# Reshaping an antibody interface against a DUF1120 protein

The target is a DUF1120 domain-containing protein from bacteria of the phylum Pseudomonadota. The site in question consists mostly of loops, with neighboring strands, and mixes charged, polar and hydrophobic side chains.

Target sequence: MKKVLALTLLSCAALSAGTANAQSAEIRVTGKIVPDACQASFSNGGNVDYNVISSDKLKNDLVTKLEPRRLSLSVTCNAASKVSLKMTDNRSGTAAGGAGDGYDFGLGGKNTGSYTLELASATSDGDAATVLTDTSGDGTWTNDLTGFKADGSFRKSFATGAATTPGAYATVTSDIVVSPVINKLSELDIGQGIDLDGSATLELAYL

The binder is an antibody Fv, which starts as: VH: QVQLVQSGAEVKKPGASVKVSCKAFGYTFTDYGIHWVRQAPGQGLEWVGWIKTDDGETNYAQKFQGRVTMTRDTSISTAYMELSRLRSDDTAVYYCARYIEGVDILDIWGQGTMVTVSS VL: DIQMTQSPSSVSASVGDRVTIACRASESIIMWLNWYQQRPGKAPQLLIYARALLMSGVPSRFSGSGSGTDFTLTINSLQPEDFATYYCQQILEGIATFGGGTKLEIK

The predicted pose of the binder on its target:
Amino acid sequence: MKKVLALTLLSCAALSAGTANAQSAEIRVTGKIVPDACQASFSNGGNVDYNVISSDKLKNDLVTKLEPRRLSLSVTCNAASKVSLKMTDNRSGTAAGGAGDGYDFGLGGKNTGSYTLELASATSDGDAATVLTDTSGDGTWTNDLTGFKADGSFRKSFATGAATTPGAYATVTSDIVVSPVINKLSELDIGQGIDLDGSATLELAYL
Amino acid sequence: QVQLVQSGAEVKKPGASVKVSCKAFGYTFTDYGIHWVRQAPGQGLEWVGWIKTDDGETNYAQKFQGRVTMTRDTSISTAYMELSRLRSDDTAVYYCARYIEGVDILDIWGQGTMVTVSS
Amino acid sequence: DIQMTQSPSSVSASVGDRVTIACRASESIIMWLNWYQQRPGKAPQLLIYARALLMSGVPSRFSGSGSGTDFTLTINSLQPEDFATYYCQQILEGIATFGGGTKLEIK
């Protein structure tokens, strides 16, 4: 009679432990559904750094042009899209030493200088592209301007071949040429040094 | 006052050479380059070349390569342009001009030197 | 090499007129266009640099504009001393190129 009771207790414990730890594994299916979208990116994170500029390289009674620098712009879309681009100056009111005709972006500070931004060497879906500009926002496109206005009033787009209006593309590339000028040294206070602190925002919109 | 003063007019036969001088006044000669530009009678401006006055480095327009030599004498603040194997179509006024590197302008011009090449 | 094309090659105008002279570069020169005035029998004089910056002593009736490849010189309210030949010009890596010139004549 002792043997039957011991077997029953072991069977209950074994069954309870075995069934509670049954093997399972998880499959996760994740992702995100988004609308059609384009993304713009710059080489070097959009940074152009002139490092240290010696004041003996500056002109007393003329502006001093700095060597132009190039960034690569890439616009990549999940489907062929017609896009427009504009630039807005994040240092509005600080441009100095420029032409004063709306192309001059500010370098920050009081009156340090200015720079211009223009597109060059554009491609769309691997083909050479023409830069188109809508100067008034009315959908009339010209092909003889490459510069951005600092207030964002110019919209840029692209065409390939003989087209004269914006095309739809999955990939657009271009150089952005940054061309700074430093104000006349006679108008600057360089006692503690002067930082170049330009900043501009590229805005992408769908046509 | 800042100025460039050039040598006087020259009359040459075809096949000869001419050397035009350009003396700088009122500034540090070696701080700026010198460009040479010519103008045939009734014609536009044509770039001949330039010289860096500090080290003597030169760059010539392709049309003049092999016929033009630009030099300078820093002790007397003077640049020179020599054109060899002269032809009748080298008849022109030859200007020197001060080059301001870093803003890329020709701000001060000499008075010009008439070089006439005739038989 | 960069070629500079000016138009028109000549223009007749009267004192007080507004005159516009065009210059086109064969490839982008960004903003770095210069304008020179040459009076008859004189050396050229620099008027405008970096597209639109006036040299000291140049009257405000002179202005420049443009970018990339297409540039203009404008003279507002033409004066007798403005009858001259005008040249656009650029310098890249020390190599200079001039436009063909625009002769401004009294009508």
């Amino acid at each position: 009679m002792k043997k039957v009771l011991a077997l029953t207790l072991l069977s209950c414990a074994a069954l309870s432990a075995g069934t509670a730890n049954a093997q399972s594994a998880e499959i996760r299916v994740t992702g995100k559904i988004v609308p059609d979208a384009c993304q713009a990116s710059f080489s070097n994170g959009g940074n152009v750094d002139y490092n240290v500029i010696s004041s003996d390289k500056l002109k007393n009674d003329l502006v001093t042009k700095l060597e132009p620098r190039r960034l690569s712009l890439s616009v990549t879309c999940n489907a062929a899209s017609k896009v427009s681009l504009k630039m807005t100056d994040n240092r509005s009111g600080t441009a100095a030493g420029g032409a004063g005709d709306g192309y001059d972006f500010g370098l920050g500070g009081k009156n340090t200088g200015s720079y211009t931004l223009e597109l060059a060497s554009a491609t769309s879906d691997g083909d050479a592209a023409t830069v188109l500009t809508d100067t008034s926002g009315d959908g009339t496109w010209t092909n003889d301007l490459t510069g951005f206005k600092a207030d964002g009033s110019f919209r840029k787009s692209f065409a390939t071949g003989a087209a004269t209006t914006p095309g739809a593309y999955a990939t657009v590339t271009s150089d952005i040429v940054v061309s700074p000028v430093i104000n006349k040294l006679s108008e600057l206070d360089i006692g503690q040094g002067i930082d170049l602190d330009g900043s501009a925002t590229l805005e992408l919109a769908y046509l | 006052q800042v100025q460039l003063v050039q040598s006087g007019a020259e009359v040459k036969k075809p096949g000869a050479s001419v050397k035009v001088s350009c003396k700088a006044f009122g500034y540090t000669f070696t701080d700026y380059g010198i460009h040479w530009v010519r103008q045939a009678p009734g014609q536009g401006l044509e770039w001949v070349g330039w010289i860096k006055t500090d080290d003597g480095e030169t760059n010539y327009a392709q049309k003049f390569q092999g016929r033009v030599t630009m030099t300078r004498d820093t002790s007397i603040s003077t640049a020179y342009m020599e054109l060899s194997r002269l032809r009748s179509d080298d008849t022109a006024v030859y200007y020197c001009a001060r080059y301001i590197e870093g803003v890329d302008i020709l701000d001060i011009w000499g008075q010009g030197t008439m070089v006439t090449v005739s038989s | 090499d960069i070629q500079m094309t000016q138009s028109p090659s000549s223009v007749s105008a009267s004192v007080g007129d507004r005159v516009t002279i065009a210059c086109r570069a064969s490839e982008s020169i960004i903003m770095w266009l210069n304008w020179y005035q040459q009076r008859p029998g004189k050396a050229p004089q620099l008027l405008i640099y970096a597209r639109a910056l006036l040299m000291s002593g140049v009257p405000s009736r002179f202005s420049g504009s443009g970018s990339g490849t297409d540039f203009t010189l404008t003279i507002n309210s033409l004066q007798p001393e403005d009858f001259a030949t005008y040249y656009c010009q650029q310098i890249l890596e020390g190599i200079a190129t001039f436009g063909g010139g625009t002769k401004l004549e009294i009508k």

All structures and binding effects described here are computed, not measured. Residues are numbered sequentially along each chain, not by an antibody scheme. Each step modifies the working design, meaning the best one so far.

## 1. Light-chain Leu53→Ile

Light-chain Leu53, in CDR-L2, rests against target Val63. Does it matter if isoleucine moves the branch closer to the backbone?

Predicted binding is essentially unchanged, and leucine stays. Ile53 keeps the Val63 contact and adds target Gly98, while light-chain Arg51 reaches target Tyr103. Extra contacts do not necessarily make a better design.

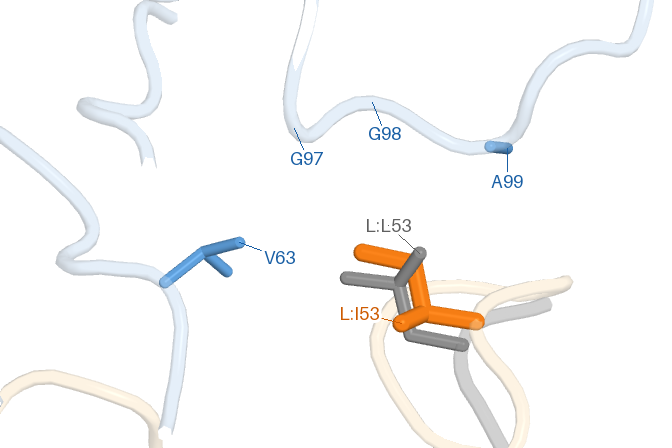
Light-chain Leu53→Ile beside target Val63, Gly98 and Ala99, with the old side chain gray, the new one orange and target residues blue. These views use one predicted model apiece and draw its polar contacts as dashes; the discussion ignores those that don't recur across predictions.

## 2. Heavy-chain Ile105→Met and light-chain Arg51→His

Heavy-chain Ile105, in CDR-H3, grazes target Leu62. Light-chain Arg51, in CDR-L2, touches target Ala99 and forms a salt bridge with Asp101. What follows when they become methionine and histidine?

Predicted binding is greatly reduced, and both replacements are dropped. The variant cannot be placed reliably on the target. Histidine is short and mostly neutral, so a lost salt bridge is plausible, but the methionine may share the blame.

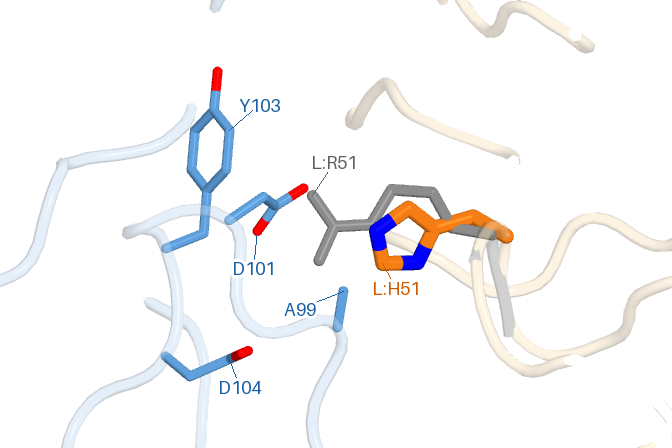
Light-chain Arg51→His, laid onto the earlier design's pose, near target Ala99, Asp101 and Tyr103.

## 3. Light-chain Met55→Trp

Light-chain Met55, in CDR-L2, lies against target Leu62. What does the broad ring of tryptophan do here?

It leaves predicted binding about the same, so methionine remains. Trp55 still meets Leu62, and new contacts appear elsewhere, including heavy-chain Ile100 against that same leucine. However, light-chain Tyr49 loses its hold on target Leu62 and Val63, so gains and losses may cancel.

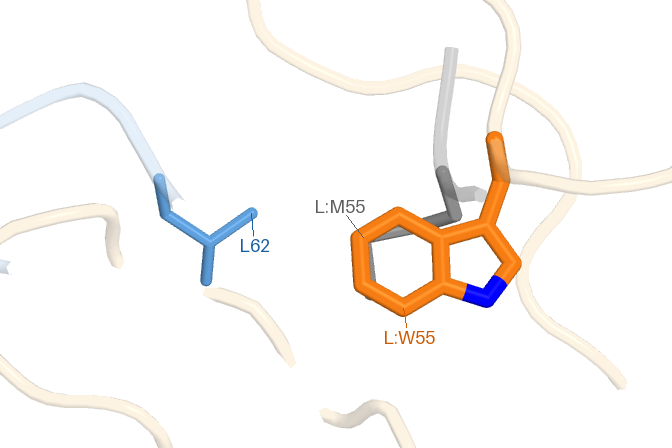
Light-chain Met55→Trp beside target Leu62.

## 4. Light-chain Ala52→Val

The methyl group of light-chain Ala52, in CDR-L2, is about as small as a side chain gets, and the residue touches target Ala99. How does the larger valine fare?

This replacement is expected to hurt badly and is discarded. No dependable complex emerges. One reading is that the two loops approach too closely to admit a branched side chain.

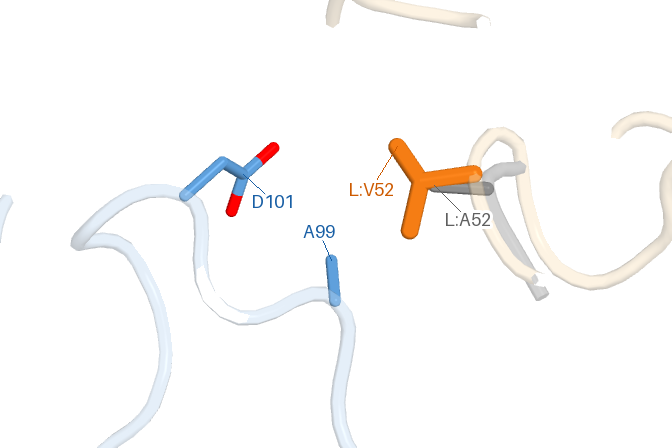
Light-chain Ala52→Val near target Ala99 and Asp101.

## 5. Light-chain Met31→Thr and Tyr49→Leu

Light-chain Met31, in CDR-L1, contacts target Tyr103 and Thr116. Tyr49, in the light-chain framework, lies against target Leu62 and Val63 and hydrogen-bonds to the Val63 backbone. What if threonine and leucine take their places?

Predicted binding is sharply reduced, and the working design stands. There is no trustworthy structure to inspect. Leucine lacks tyrosine's ring and hydroxyl, which could explain the loss, although this step cannot separate the replacements.

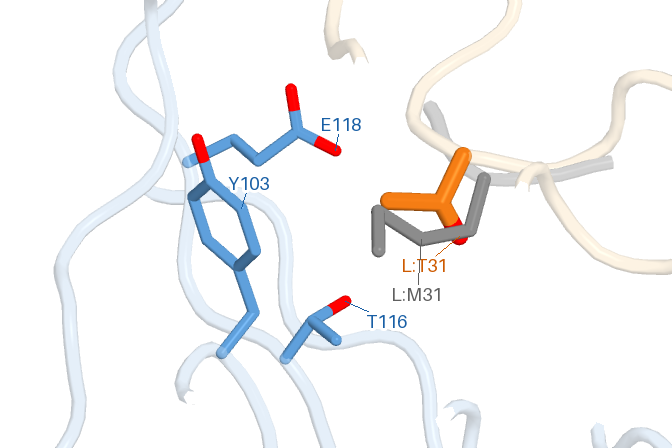
Light-chain Met31→Thr near target Tyr103, Thr116 and Glu118.

## 6. Heavy-chain Val103→Lys

Heavy-chain Val103, in CDR-H3, only brushes target Leu62 and Val63. With both acidic and basic residues in that target loop, how is a lysine received?

It is expected to hurt severely, so valine stays. The binder's position becomes uncertain. A long, charged side chain may be a poor match for these hydrophobic residues, particularly with target Lys65 nearby.

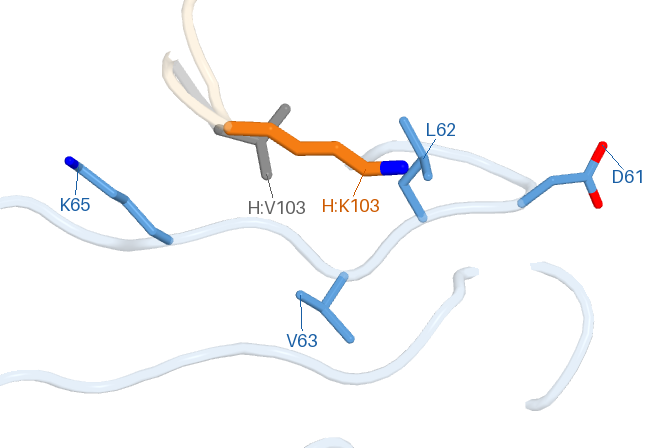
Heavy-chain Val103→Lys, laid onto the earlier design's pose, near target Asp61, Leu62, Val63 and Lys65.

## 7. Light-chain Arg51→Lys

Light-chain Arg51 touches target Ala99 and pairs with Asp101. What happens when lysine carries the positive charge instead?

Predicted binding is improved, and Lys51 enters the working design. It preserves both the Ala99 contact and the salt bridge. Elsewhere, light-chain Ile30 gains target Sers179's neighborly contact, while light-chain Met31 leaves target Thr116. The slimmer charged group may fit more easily, though the contacts do not clearly explain the gain.

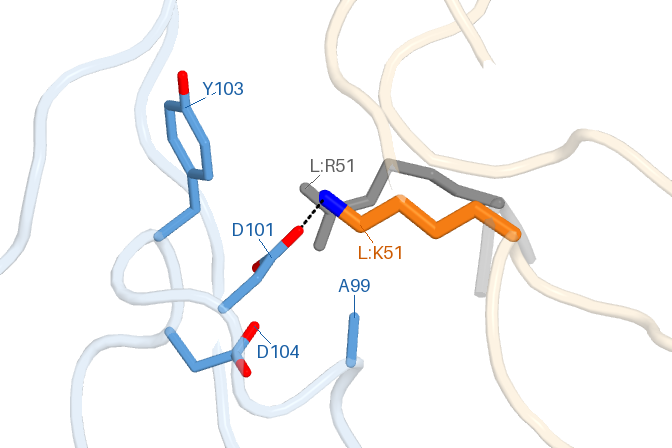
Light-chain Arg51→Lys near target Ala99, Asp101 and Tyr103.

## 8. Heavy-chain Gly102→Asn

Heavy-chain Gly102, in CDR-H3, forms a backbone-to-backbone hydrogen bond with target Lys65. What comes of giving it an asparagine side chain?

The replacement is expected to help and is carried forward. Asn102 retains the backbone bond, leans on target Lys59 and hydrogen-bonds to Thr64. Its neighbor, heavy-chain Val103, now settles against target Val63 and Thr64. The amide probably helps seat CDR-H3 along this loop.

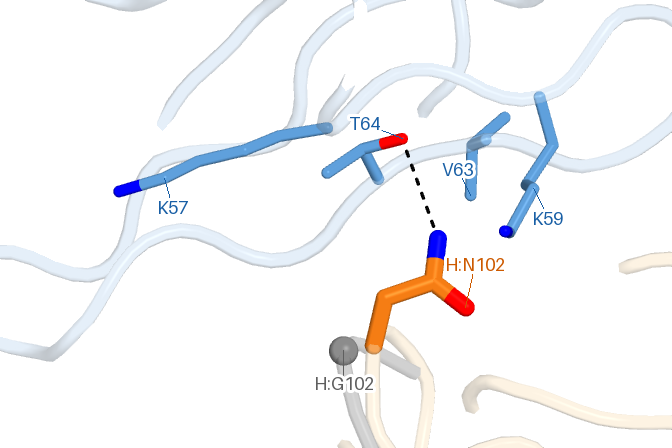
Heavy-chain Gly102→Asn near target Lys59, Val63 and Thr64.

## 9. Light-chain Ala52→Ser

Light-chain Ala52 still sits against target Ala99. Serine adds only a hydroxyl, so what difference does it make?

Predicted binding is reduced, and alanine is retained. Ser52 hydrogen-bonds to the Ala99 backbone in place of the earlier packing, but heavy-chain Val103 loses target Thr64 and light-chain Met55 loses target Leu62. Accommodating the hydroxyl may shift the binder. Together with the valine result, this suggests little spare room.

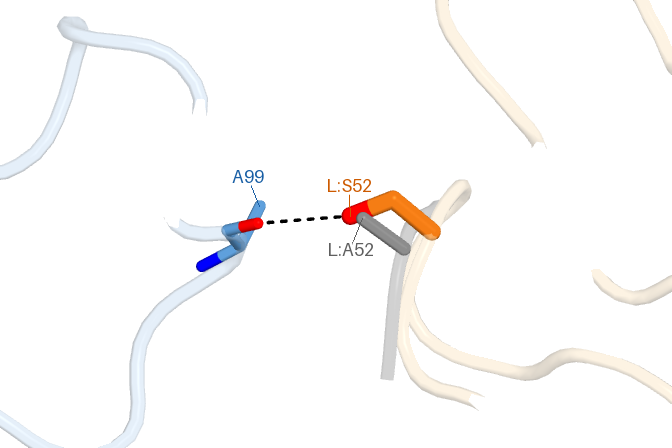
Light-chain Ala52→Ser beside target Ala99.

## 10. Light-chain Met31→Tyr and Ala52→Phe

In the working design, light-chain Met31 now contacts target Val181, while light-chain Ala52 meets target Ala99. How does the interface respond to an aromatic ring at each position?

The pair is expected to hurt greatly, and neither is kept. No convincing arrangement of the complex is found. Crowding by Phe52 would agree with the earlier replacements there, but Tyr31 may also contribute.

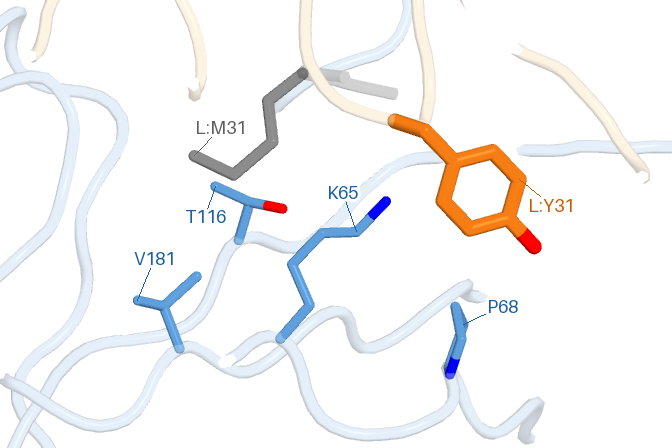
Light-chain Met31→Tyr near target Lys65, Pro68, Thr116 and Val181.

## 11. Heavy-chain Asp104→Glu

Heavy-chain Asp104, in CDR-H3, forms a salt bridge with target Lys65. What is the effect of the same charge on a longer arm?

With glutamate, predicted binding is reduced, so aspartate stays. The salt bridge survives, leaving no clear explanation in the contacts. The extra methylene may impose poorer geometry or more flexibility to restrain.

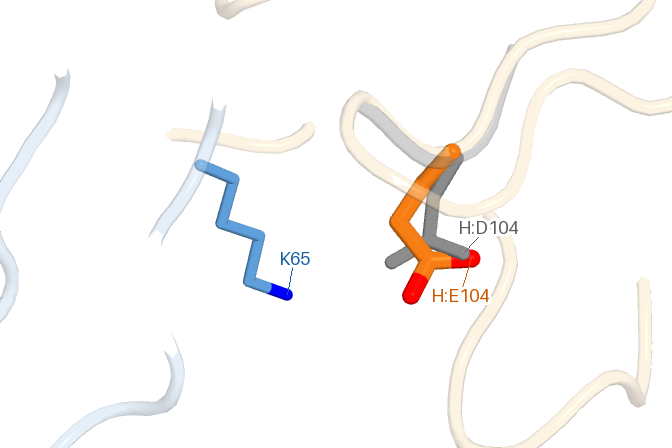
Heavy-chain Asp104→Glu beside target Lys65.

## 12. Heavy-chain Val103→Asn and light-chain Ser28→Arg

Heavy-chain Val103 rests on target Val63 and Thr64. Light-chain Ser28, in CDR-L1, hydrogen-bonds to target Glu118. How do asparagine and arginine compare?

Together they are expected to hurt and are set aside. Asn103 bonds to the Val63 backbone, while Arg28 trades Glu118 for target Thr146 and the backbone of Asn143. Heavy-chain Asn102 exchanges its packing against target Lys59 for a hydrogen bond and loses its bond to Thr64, and heavy-chain Ile100 leaves target Leu62. The new bonds apparently fail to repay the disruption, though neither replacement can be singled out.

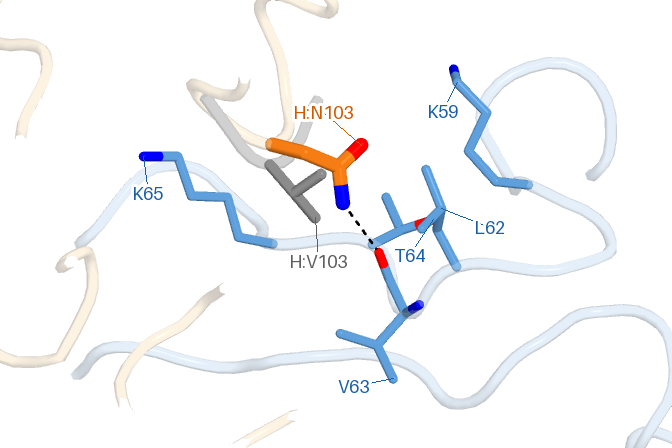
Heavy-chain Val103→Asn near target Lys59, Leu62, Val63 and Thr64.

## 13. Heavy-chain Tyr32→Asp and Val103→Gln

Heavy-chain Tyr32, in CDR-H1, skims target Lys59, and heavy-chain Val103 contacts target Val63 and Thr64. What results from an acid at the first position and glutamine at the second?

Predicted binding is reduced, leaving the working design as it is. Asp32 hardly reaches Lys59 and forms no salt bridge. Gln103 touches target Leu62 and hydrogen-bonds to Thr64, while heavy-chain Asn102 loses its own Thr64 bond and its Lys59 packing. Glutamine may compete with its neighbor, although the aspartate's share is unknown.

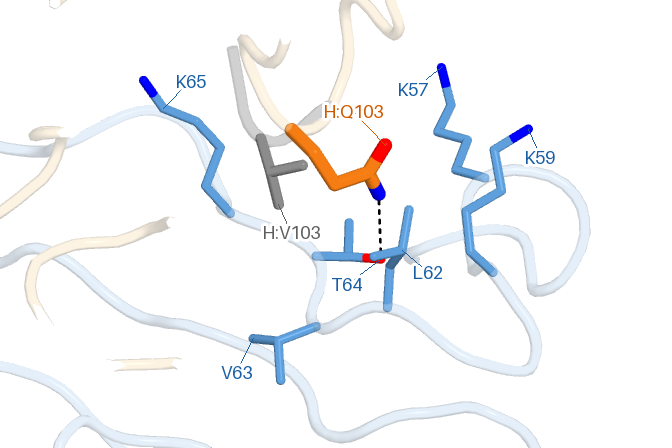
Heavy-chain Val103→Gln near target Lys59, Leu62, Val63 and Thr64.

## 14. Light-chain Met31→Gln and Glu93→Lys

Light-chain Met31 lies against target Val181, whereas light-chain Glu93, in CDR-L3, has no lasting contact with the target. What do a polar glutamine and a charge reversal do together?

They are expected to help, and both join the working design. Gln31 only grazes target Asp104 and Thr116, and Lys93 finds no stable partner. Meanwhile, heavy-chain Tyr32 gains a hydrogen bond to target Lys59. A subtle repositioning or longer-range electrostatics could be responsible, but neither replacement can take the credit alone.

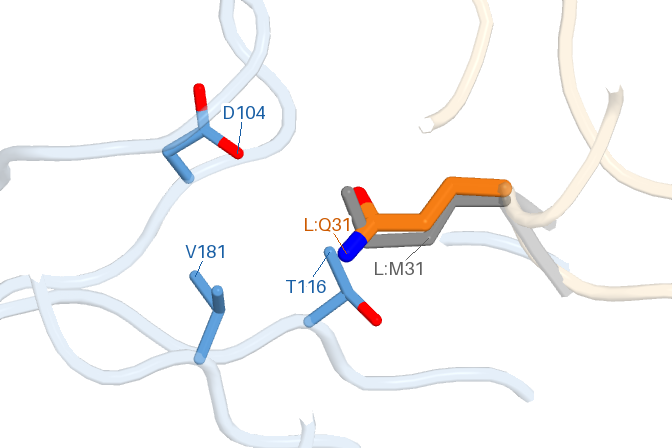
Light-chain Met31→Gln near target Asp104, Thr116 and Val181.

## 15. Light-chain Ile30→Gly

Light-chain Ile30, in CDR-L1, sits against Ser179 on a target strand. What happens when glycine removes the side chain and frees the backbone?

Predicted binding is reduced, and isoleucine is kept. Gly30 makes only a glancing contact with target Glu118. Lost packing and a looser loop are both plausible causes.

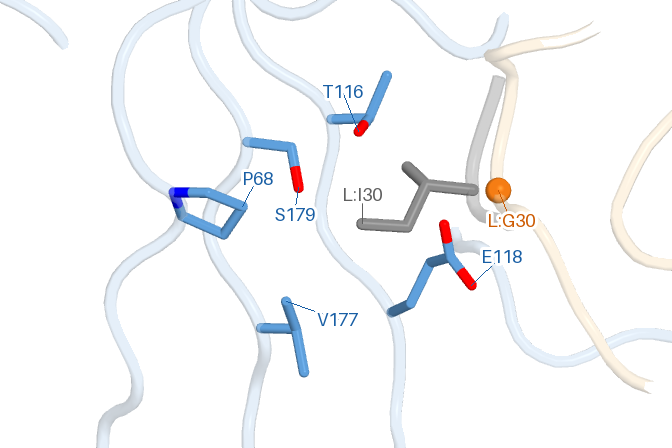
Light-chain Ile30→Gly near target Pro68, Glu118, Val177 and Ser179.

## What this target wants from a binder

The best design overall is the one from step 14: VH: QVQLVQSGAEVKKPGASVKVSCKAFGYTFTDYGIHWVRQAPGQGLEWVGWIKTDDGETNYAQKFQGRVTMTRDTSISTAYMELSRLRSDDTAVYYCARYIENVDILDIWGQGTMVTVSS VL: DIQMTQSPSSVSASVGDRVTIACRASESIIQWLNWYQQRPGKAPQLLIYAKALLMSGVPSRFSGSGSGTDFTLTINSLQPEDFATYYCQQILKGIATFGGGTKLEIK

It carries heavy-chain Gly102→Asn and light-chain Met31→Gln, Arg51→Lys and Glu93→Lys. Predicted binding is greatly improved over the start, with moderate confidence in the modelled interface.

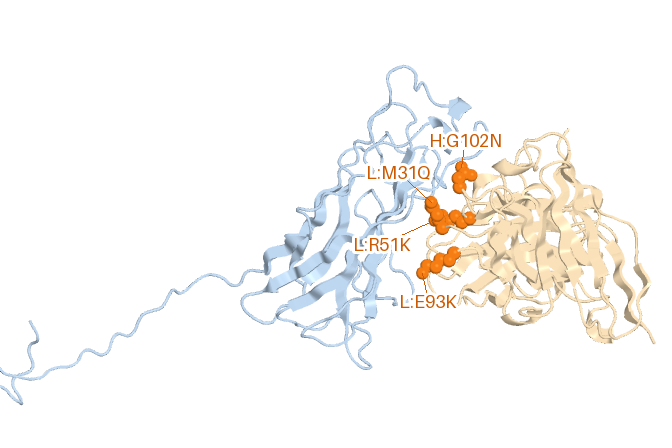
The whole final complex, with the target pale blue, the binder pale orange and side chains that differ from the start as orange spheres.

The target loop from Lys59 to Lys65 carries much of the interface. Facing it on the heavy chain, the predictions favor a hydrogen-bonding asparagine at 102, a compact hydrophobic valine at 103 and the short acid aspartate at 104. Heavy-chain Tyr32 meets target Lys59, light-chain Trp32 lies against target Lys65 and Val181, and light-chain Tyr49, Leu53 and Met55 cover target Leu62 and Val63. Light-chain positions 53 and 55 tolerate the hydrophobic alternatives tried, without predicted benefit.

Opposite target Ala99 and Asp101, the predictions favor a positive charge at light-chain 51, with lysine ahead of arginine, and a small alanine at 52. Toward the strands, they favor keeping light-chain Ile30. Light-chain Gln31 and Lys93 are supported only as a pair.

The predictions argue against enlarging light-chain Ala52, stripping the side chain from light-chain Ile30, lengthening heavy-chain Asp104 or placing lysine at heavy-chain 103. Amides at that last position and removal of light-chain Tyr49 also look unfavorable, though only from paired replacements. Across this site, a new hydrogen bond is expected to help mainly when the surrounding contacts survive it.